# Designing an antibody Fv against the sulfurtransferase-like selenium metabolism protein YedF

Target sequence: MIRNVVLLTNTIIGSNDDPELGEKLILSFIYSLCNSPDDDLPSHIILYSKAAKLVTINDQLCTHFLELQHRKVSILVCGTCLDYYDIKKLLFGKVSNMLEIVSILNNSTKVIKP

Starting Fv, with the heavy and light chains each numbered sequentially: VH: QVQLVQSGAEVKKPGSSVKVSCKASGGSFKNDSISWVRQAPGQGLEWMGWIIAFYGLANYAQKFQGRVIITADESSNTAYMELNSLKSEDTAVYYCAKMVLIVDEDDDDLPVPALQIWGQGTMVTVSS VL: DIVLTQTPLSLPVSLGDQASISCRSSQSLDSGRHPVYYHWYLQKPGQSPKLLIYKASNRFSGVPDRFSGSGSGTDFTLKISRVEAEDLGVYFCSQMYLFRQLTFGAGTKLELK

Computed backbone of the complex, before any changes:
Amino acid sequence: MIRNVVLLTNTIIGSNDDPELGEKLILSFIYSLCNSPDDDLPSHIILYSKAAKLVTINDQLCTHFLELQHRKVSILVCGTCLDYYDIKKLLFGKVSNMLEIVSILNNSTKVIKP
Amino acid sequence: QVQLVQSGAEVKKPGSSVKVSCKASGGSFKNDSISWVRQAPGQGLEWMGWIIAFYGLANYAQKFQGRVIITADESSNTAYMELNSLKSEDTAVYYCAKMVLIVDEDDDDLPVPALQIWGQGTMVTVSS
Amino acid sequence: DIVLTQTPLSLPVSLGDQASISCRSSQSLDSGRHPVYYHWYLQKPGQSPKLLIYKASNRFSGVPDRFSGSGSGTDFTLKISRVEAEDLGVYFCSQMYLFRQLTFGAGTKLELK
Repeated sequence: MIRNVVLLTNTIIGSNDDPELGEKLILSFIYSLCNSPDDDLPSHIILYSKAAKLVTINDQLCTHFLELQHRKVSILVCGTCLDYYDIKKLLFGKVSNMLEIVSILNNSTKVIKP
Repeated sequence: QVQLVQSGAEVKKPGSSVKVSCKASGGSFKNDSISWVRQAPGQGLEWMGWIIAFYGLANYAQKFQGRVIITADESSNTAYMELNSLKSEDTAVYYCAKMVLIVDEDDDDLPVPALQIWGQGTMVTVSS
Repeated sequence: DIVLTQTPLSLPVSLGDQASISCRSSQSLDSGRHPVYYHWYLQKPGQSPKLLIYKASNRFSGVPDRFSGSGSGTDFTLKISRVEAEDLGVYFCSQMYLFRQLTFGAGTKLELK
């Protein structure tokens, strides 16, 4: 069932002018999702544009995404973006395409873009 | 290559506190998870808690809740474990250890977290 | 509270022997909100623990193929097909409930007869 969808378009939250803050904010946001009740979890997290690089980051943020995936959050990454960045190995998530992503967004209850 | 270097041995009296440091060399703690594990003489390993240095949030084993404070200083690449109200049974070697994700070359396997990098240990002796 | 019970606590061997170490968890966390991982560590005298087997059955980089791990649920086994002198030390099983809880067994001392 498609409910709330989280759309990420960057490897940080906020301005690229404040990258240390942005790194703290994305870590805090994803960790806070992990601490939410199952009923409050998004059904999907979509990694689009520069956010596709998140699937390569081997640190604590990856462990939080793995927890969400274990709890049945569908983590999808744009295949066009993966090709652009020449990303071949995903630490988490599944490859998706624009047709599927648009369908999910259109059928969502709410899209959250932090 | 990342190494964890801990502060030196300490001798403490019952009722006092100890603060052990754990410094990363050859790398950074920035987005890393650091655990603290102790080992009493001739005994097994006992997990005390962990911290994400950049996030500043620590989680503690129930046995140590209220007695242990785990902190980190990003500017110095150093994590700290402070244990209060020391008792003789707190005599142990205290280790810090970094969680690292194992990425298997076999496709389809998800990354696996494990404590791969350990400090050399810090002996804390609590005696009258 | 999770308890990991290792048997035996002491395992005297001769070089070349087979060795088998068991680990049993007091409860499974497989249905919990976080992934659960079972690892084996080896601690040689005077050294820090080192990762040996991860996720029950996978040898960590550089671990000889005479080491094998198996098991699922709450029962796990580490086997050494032919013990060598460098294998002596204390073996710990562990249950990692991803950053919420980490539990170690009491250890099994592998030592010469």

All structures and binding effects described here are predicted by computation, and none is an experimental result.

## Step 1. Heavy 30 and light 35

The pair heavy K30->R / light P35->L is predicted to be beneficial. In CDR-H1, arginine keeps the salt bridge that lysine makes with target E23. In CDR-L1, proline rests against target E67 and H70, whereas leucine reaches L66 and H70, and the neighboring light H34 stops leaning on E67.

Pairing one leucine with another plausibly buries more nonpolar surface, although the two mutations cannot be judged separately. Both are carried forward in the new running best.

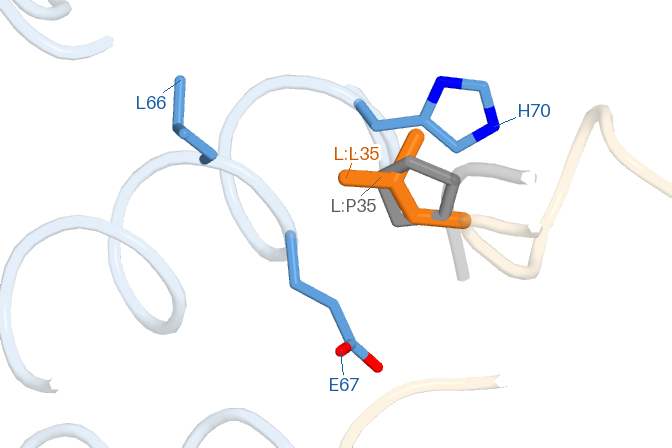
Light P35->L beside target L66, E67 and H70, with the old side chain in gray, the new one in orange and target residues in blue. Here and below, any dashes link polar atoms that lie close in one sampled model; some don't hold up in repeat predictions, and the text doesn't count them.

## Step 2. Heavy 33 and light 102

With heavy S33->T / light L102->V, computed binding goes down. Heavy S33, in CDR-H1, only grazes target Q60, and threonine forms a hydrogen bond to it. Light 102, in CDR-L3, has no lasting contact with the target as either residue.

The contacts do not explain the loss, but they show that an added hydrogen bond is no guarantee of improvement. Neither mutation is kept.

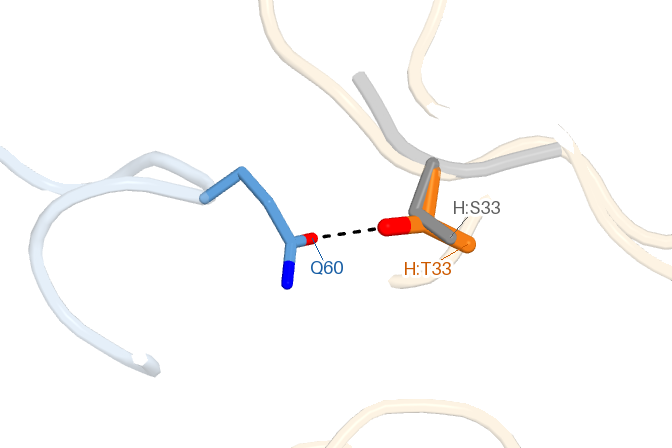
Heavy S33->T beside target Q60.

## Step 3. Heavy 31, 55, 101 and 107

The variant heavy N31->Y / Y55->T / L101->F / D107->N is predicted to bind far more weakly. In the running best, heavy N31 hydrogen-bonds to target D59, and heavy Y55 lies along L27 and S28, hydrogen-bonding to the latter. In CDR-H3, L101 nestles against target N58, C62 and T63, while the backbone of D107 bonds to K89.

The variant cannot be placed reliably on the target, so its contacts are unknown. Two new aromatic rings may crowd the interface while the ring at heavy 55 is missed, but this is conjecture. The running best stands.

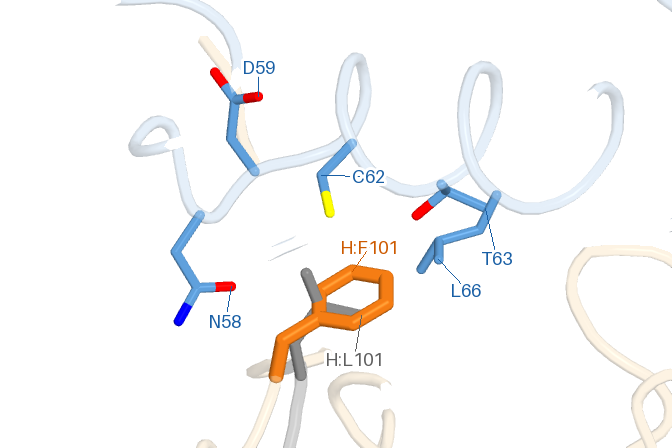
Heavy L101->F with target N58, D59, C62, T63 and L66.

## Step 4. Heavy 54 and 101, light 33 and 100

Computed binding falls sharply with heavy F54->V / heavy L101->T / light R33->K / light R100->K. Heavy F54, in CDR-H2, covers target E20, E23 and K24, while the smaller valine touches K24 and L27. Threonine at heavy 101 replaces leucine's packing with a hydrogen bond to N58.

Light R33 gives up its salt bridge with target D38, and light R100 its hydrogen bonds to N35 and the C34 backbone. Neither lysine finds a firm partner. Contacts gained nearby, including heavy I52 against target Y31, apparently fail to compensate. No single mutation can be blamed, and all are discarded.

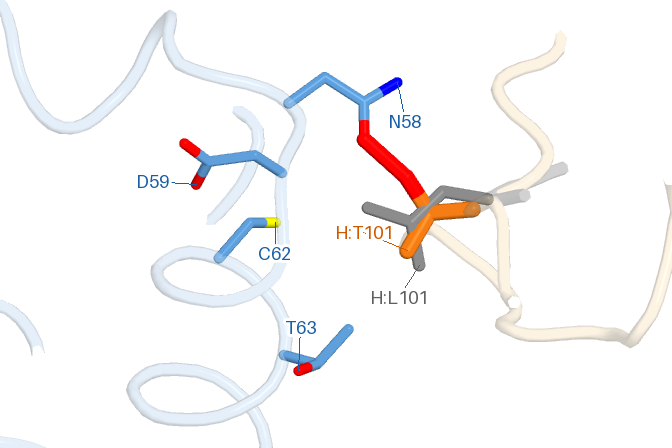
Heavy L101->T with target N58, D59, C62 and T63.

## Step 5. Heavy 55, 57, 101 and 104

Heavy Y55->L / L57->F / L101->N / D104->N gives a design predicted to bind more tightly. In CDR-H2, leucine at 55 loses tyrosine's hydrogen bond to target S28 but spreads along the helix, meeting K24, L27, S28 and Y31. Phenylalanine at 57 takes over the contact with Y31, setting one aromatic ring against another.

At heavy 101, packing gives way to hydrogen bonds with target N58, T63 and the D59 backbone, and the residue's own backbone also bonds to N58. An amide can both donate and accept, which likely suits this polar site. Heavy 104 goes from brushing target K89 to having no stable contact.

Elsewhere, heavy R30 adds a salt bridge to E20, and heavy S33 bonds to Q60 through both side chain and backbone. The hydrogen bonds from heavy N31 to D59 and from the light S31 backbone to H70 disappear. The gain belongs to the set as a whole, which becomes the running best.

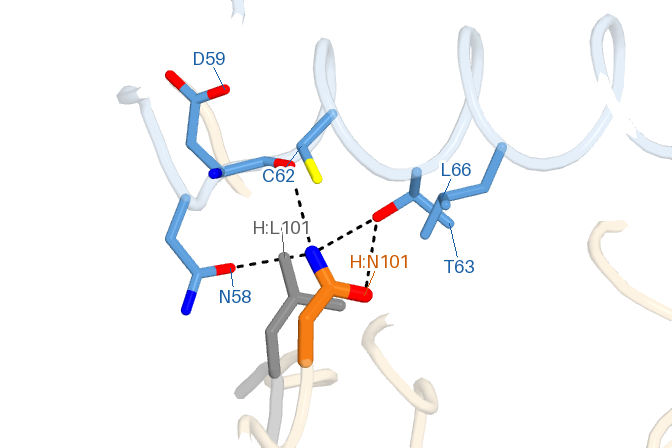
Heavy L101->N with target N58, D59, C62, T63 and L66.

## Step 6. Heavy 54 and light 32

Together, heavy F54->N / light G32->W are predicted to be neutral. The phenylalanine's broad contact with target E20, E23, K24 and L27 is replaced by a backbone hydrogen bond to K24. Tryptophan loses the glycine's backbone bond to target H70 and only skims D38 and H70.

Other contacts shift both ways: heavy N31 regains its bond to D59, for example, while heavy S33 loses its backbone bond to Q60. The ring at heavy 54 thus seems dispensable, at least in this combination. The running best is unchanged.

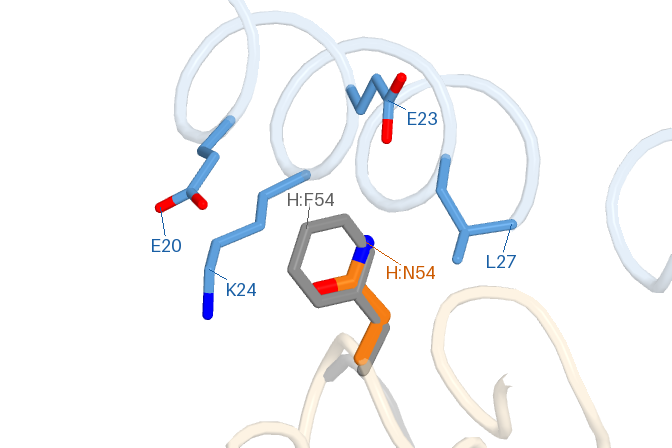
Heavy F54->N with target E20, E23, K24 and L27.

## Step 7. Heavy 52 and light 99

The mutations heavy I52->M / light F99->K are predicted to be strongly deleterious. Methionine, in CDR-H2, keeps isoleucine's contacts with target Y31 and Q60 and extends to L27. Light F99, in CDR-L3, lies against Q60, T63 and H64, but lysine holds on to none of them.

Exchanging a well-seated ring for a flexible, charged side chain is the likelier cause, though methionine may contribute, since nearby heavy L55 loses Y31 and heavy S33 loses its backbone bond to Q60. The pair is dropped.

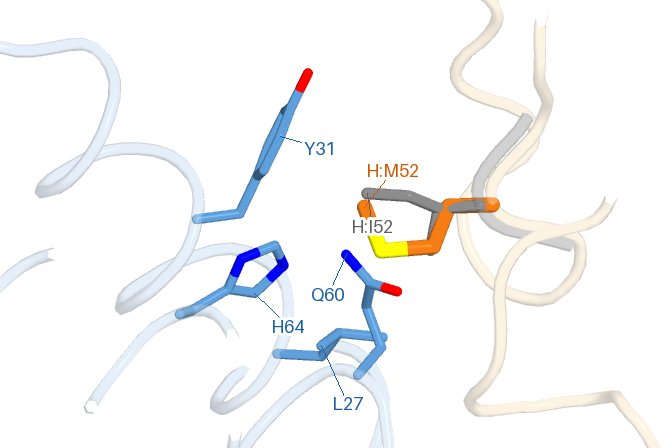
Heavy I52->M with target L27, Y31, Q60 and H64.

## Step 8. Heavy 33 and 101

Computed binding goes down with heavy S33->T / N101->L. Threonine keeps the side-chain hydrogen bond to target Q60 but lacks the backbone one. The restored leucine sits against N58, C62 and T63 without asparagine's hydrogen bonds. Heavy P113 and light L98 also lose T63, and light F99 loses Q60.

This is consistent with a preference for asparagine at heavy 101, but S33->T also appears in the weaker variant of step 2 and could account for the decline. The running best retains both residues.

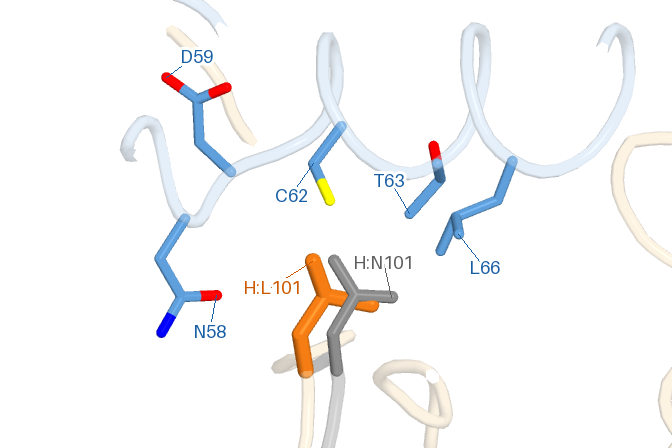
Heavy N101->L with target N58, D59, C62, T63 and L66.

## Step 9. Heavy 55 and 57

The double mutant heavy L55->I / F57->G is predicted to bind more weakly. Isoleucine still meets target L27, S28 and Y31 but no longer reaches K24. Glycine has no side chain to offer Y31, and it may also make CDR-H2 more flexible.

The backbone bonds from heavy S33 to Q60 and from light G32 to H70 vanish too. Thinner coverage of the target helix probably loosens the wider fit, and neither mutation is carried forward.

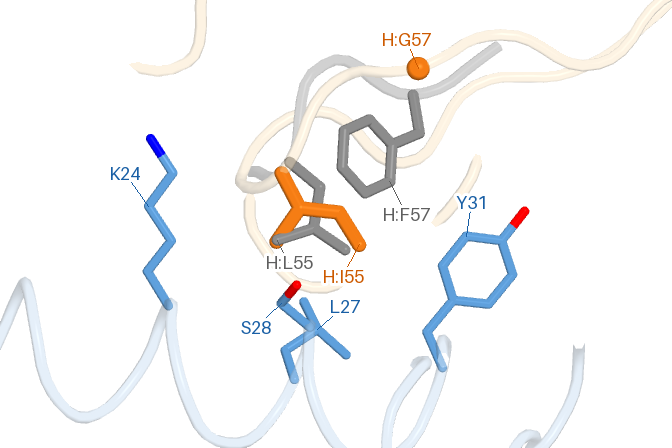
Heavy L55->I / F57->G with target K24, L27, S28 and Y31.

## Step 10. Heavy 33 and 101

A large drop in computed binding follows heavy S33->L / N101->Q. Leucine touches target Q60 but makes none of serine's hydrogen bonds. Glutamine still bonds to T63 and rests against D59, yet the bonds to N58 and the D59 backbone are gone. Heavy N31 recovers its bond to D59.

Glutamine carries the same amide as asparagine, one carbon farther out, which suggests that reach matters as well as polarity. The loss at heavy 33 may matter just as much. The running best stays.

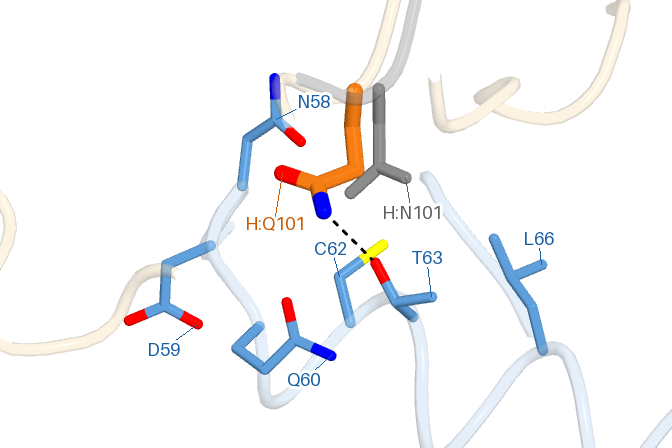
Heavy N101->Q with target N58, D59, Q60, C62, T63 and L66.

## Step 11. Heavy 101 and 110

Heavy N101->D / L110->M is predicted to be highly deleterious. In the running best, these CDR-H3 residues provide the hydrogen bonds around target N58 and a nonpolar contact with L66, respectively. The variant has no trustworthy bound arrangement from which to read new contacts.

Aspartate matches asparagine in size, but its side chain cannot donate a hydrogen bond and would bring negative charge close to target D59. That is a plausible cause, although an effect of methionine cannot be excluded. Both mutations are set aside.

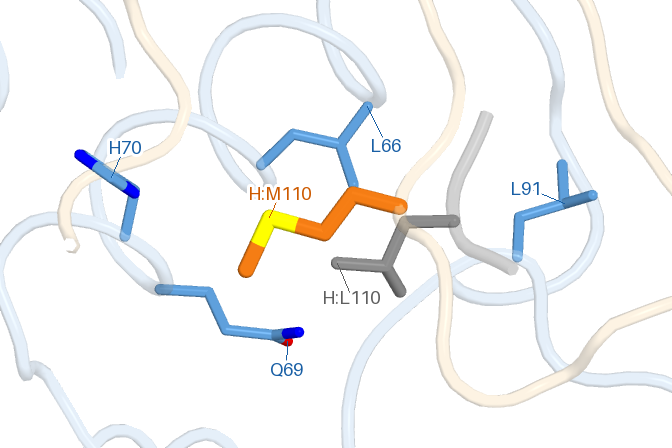
Heavy L110->M, with the variant overlaid on the earlier design's pose, beside target L66, Q69, H70 and L91.

## Step 12. Heavy 30 and 111

With heavy R30->K / P111->S, the Fv is predicted to bind much more weakly. Arginine forms salt bridges with both target E20 and E23, while lysine keeps only E23. Heavy P111, in CDR-H3, fits against target L66 and L91, and serine trades this for a hydrogen bond to the L91 backbone.

Heavy L110 also loses L66, and light R33 loses its salt bridge with D38. Proline may both cover the two target leucines and hold its loop in shape, though its role is not separated from that of arginine. The running best keeps both.

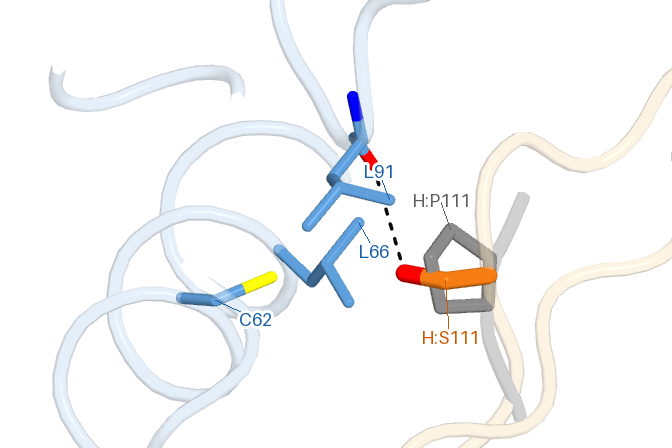
Heavy P111->S with target C62, L66 and L91.

## Step 13. Heavy 31 and light 33

Computed binding goes up with heavy N31->H / light R33->K. Histidine preserves asparagine's contact with target D59 and its backbone-to-backbone bond with Q60. It also touches and hydrogen-bonds to E23, so that one residue links two acidic parts of the target.

The light-chain change looks less helpful: the salt bridge with D38 is lost, and lysine lies against the like-charged R71. Light R100 moves away from R71 but loses its bond to the C34 backbone. Histidine is the more plausible source of the gain, although it is not tested alone. Both mutations enter the running best.

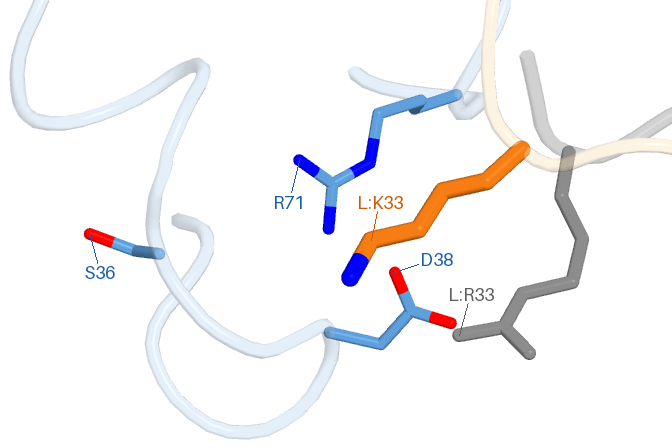
Light R33->K with target S36, D38 and R71.

## Step 14. Heavy 33 and light 98

The combination heavy S33->T / light L98->H is predicted to be deleterious. Threonine again lacks serine's backbone bond to target Q60. In CDR-L3, histidine abandons leucine's contact with T63 and instead touches and hydrogen-bonds to E67. Heavy V103 loses L91, and light F99 loses Q60.

Every variant with a larger residue at heavy 33 fares worse, which hints at limited room there, although each carries a second mutation. The running best is unchanged.

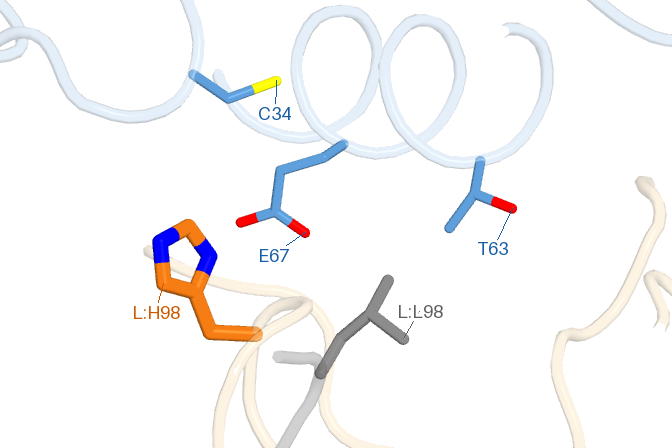
Light L98->H with target C34, T63 and E67.

## What the target favors

The best design overall is that of step 13, carrying heavy K30->R / N31->H / Y55->L / L57->F / L101->N / D104->N and light R33->K / P35->L. It is predicted to bind far more tightly than the starting Fv, and its interface is modelled with confidence.

Final sequence: VH: QVQLVQSGAEVKKPGSSVKVSCKASGGSFRHDSISWVRQAPGQGLEWMGWIIAFLGFANYAQKFQGRVIITADESSNTAYMELNSLKSEDTAVYYCAKMVNIVNEDDDDLPVPALQIWGQGTMVTVSS VL: DIVLTQTPLSLPVSLGDQASISCRSSQSLDSGKHLVYYHWYLQKPGQSPKLLIYKASNRFSGVPDRFSGSGSGTDFTLKISRVEAEDLGVYFCSQMYLFRQLTFGAGTKLELK

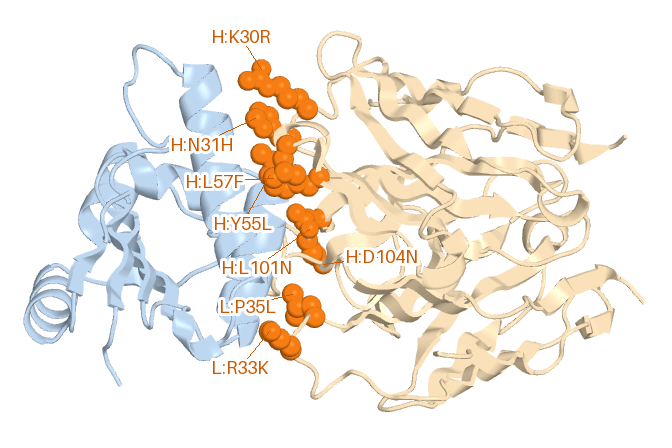
The whole final complex, with the target in pale blue, the binder in pale orange and side chains that differ from the start as orange spheres.

Because every step combines mutations, the preferences of individual positions remain inferences. Around target N58, D59, Q60 and T63, the predictions favor short, neutral hydrogen-bonding side chains: asparagine at heavy 101 and serine at heavy 33. Beside the acidic E20 and E23, they favor arginine at heavy 30 and histidine at heavy 31.

Elsewhere the predictions favor nonpolar coverage. Heavy I52, L55 and F57 cover the helix face around target L27 and Y31, while heavy L110, heavy P111 and light L35 gather around L66, with P111 also reaching L91. Light F99 and L98 meet the surface around T63. Heavy 54 and light 32 appear more tolerant.

The changes to avoid, by these predictions, are enlarging heavy 33, lengthening or charging the asparagine at heavy 101, removing the side chain at heavy 57, and putting polar residues at heavy 111, light 98 or light 99, even where they offer a new hydrogen bond.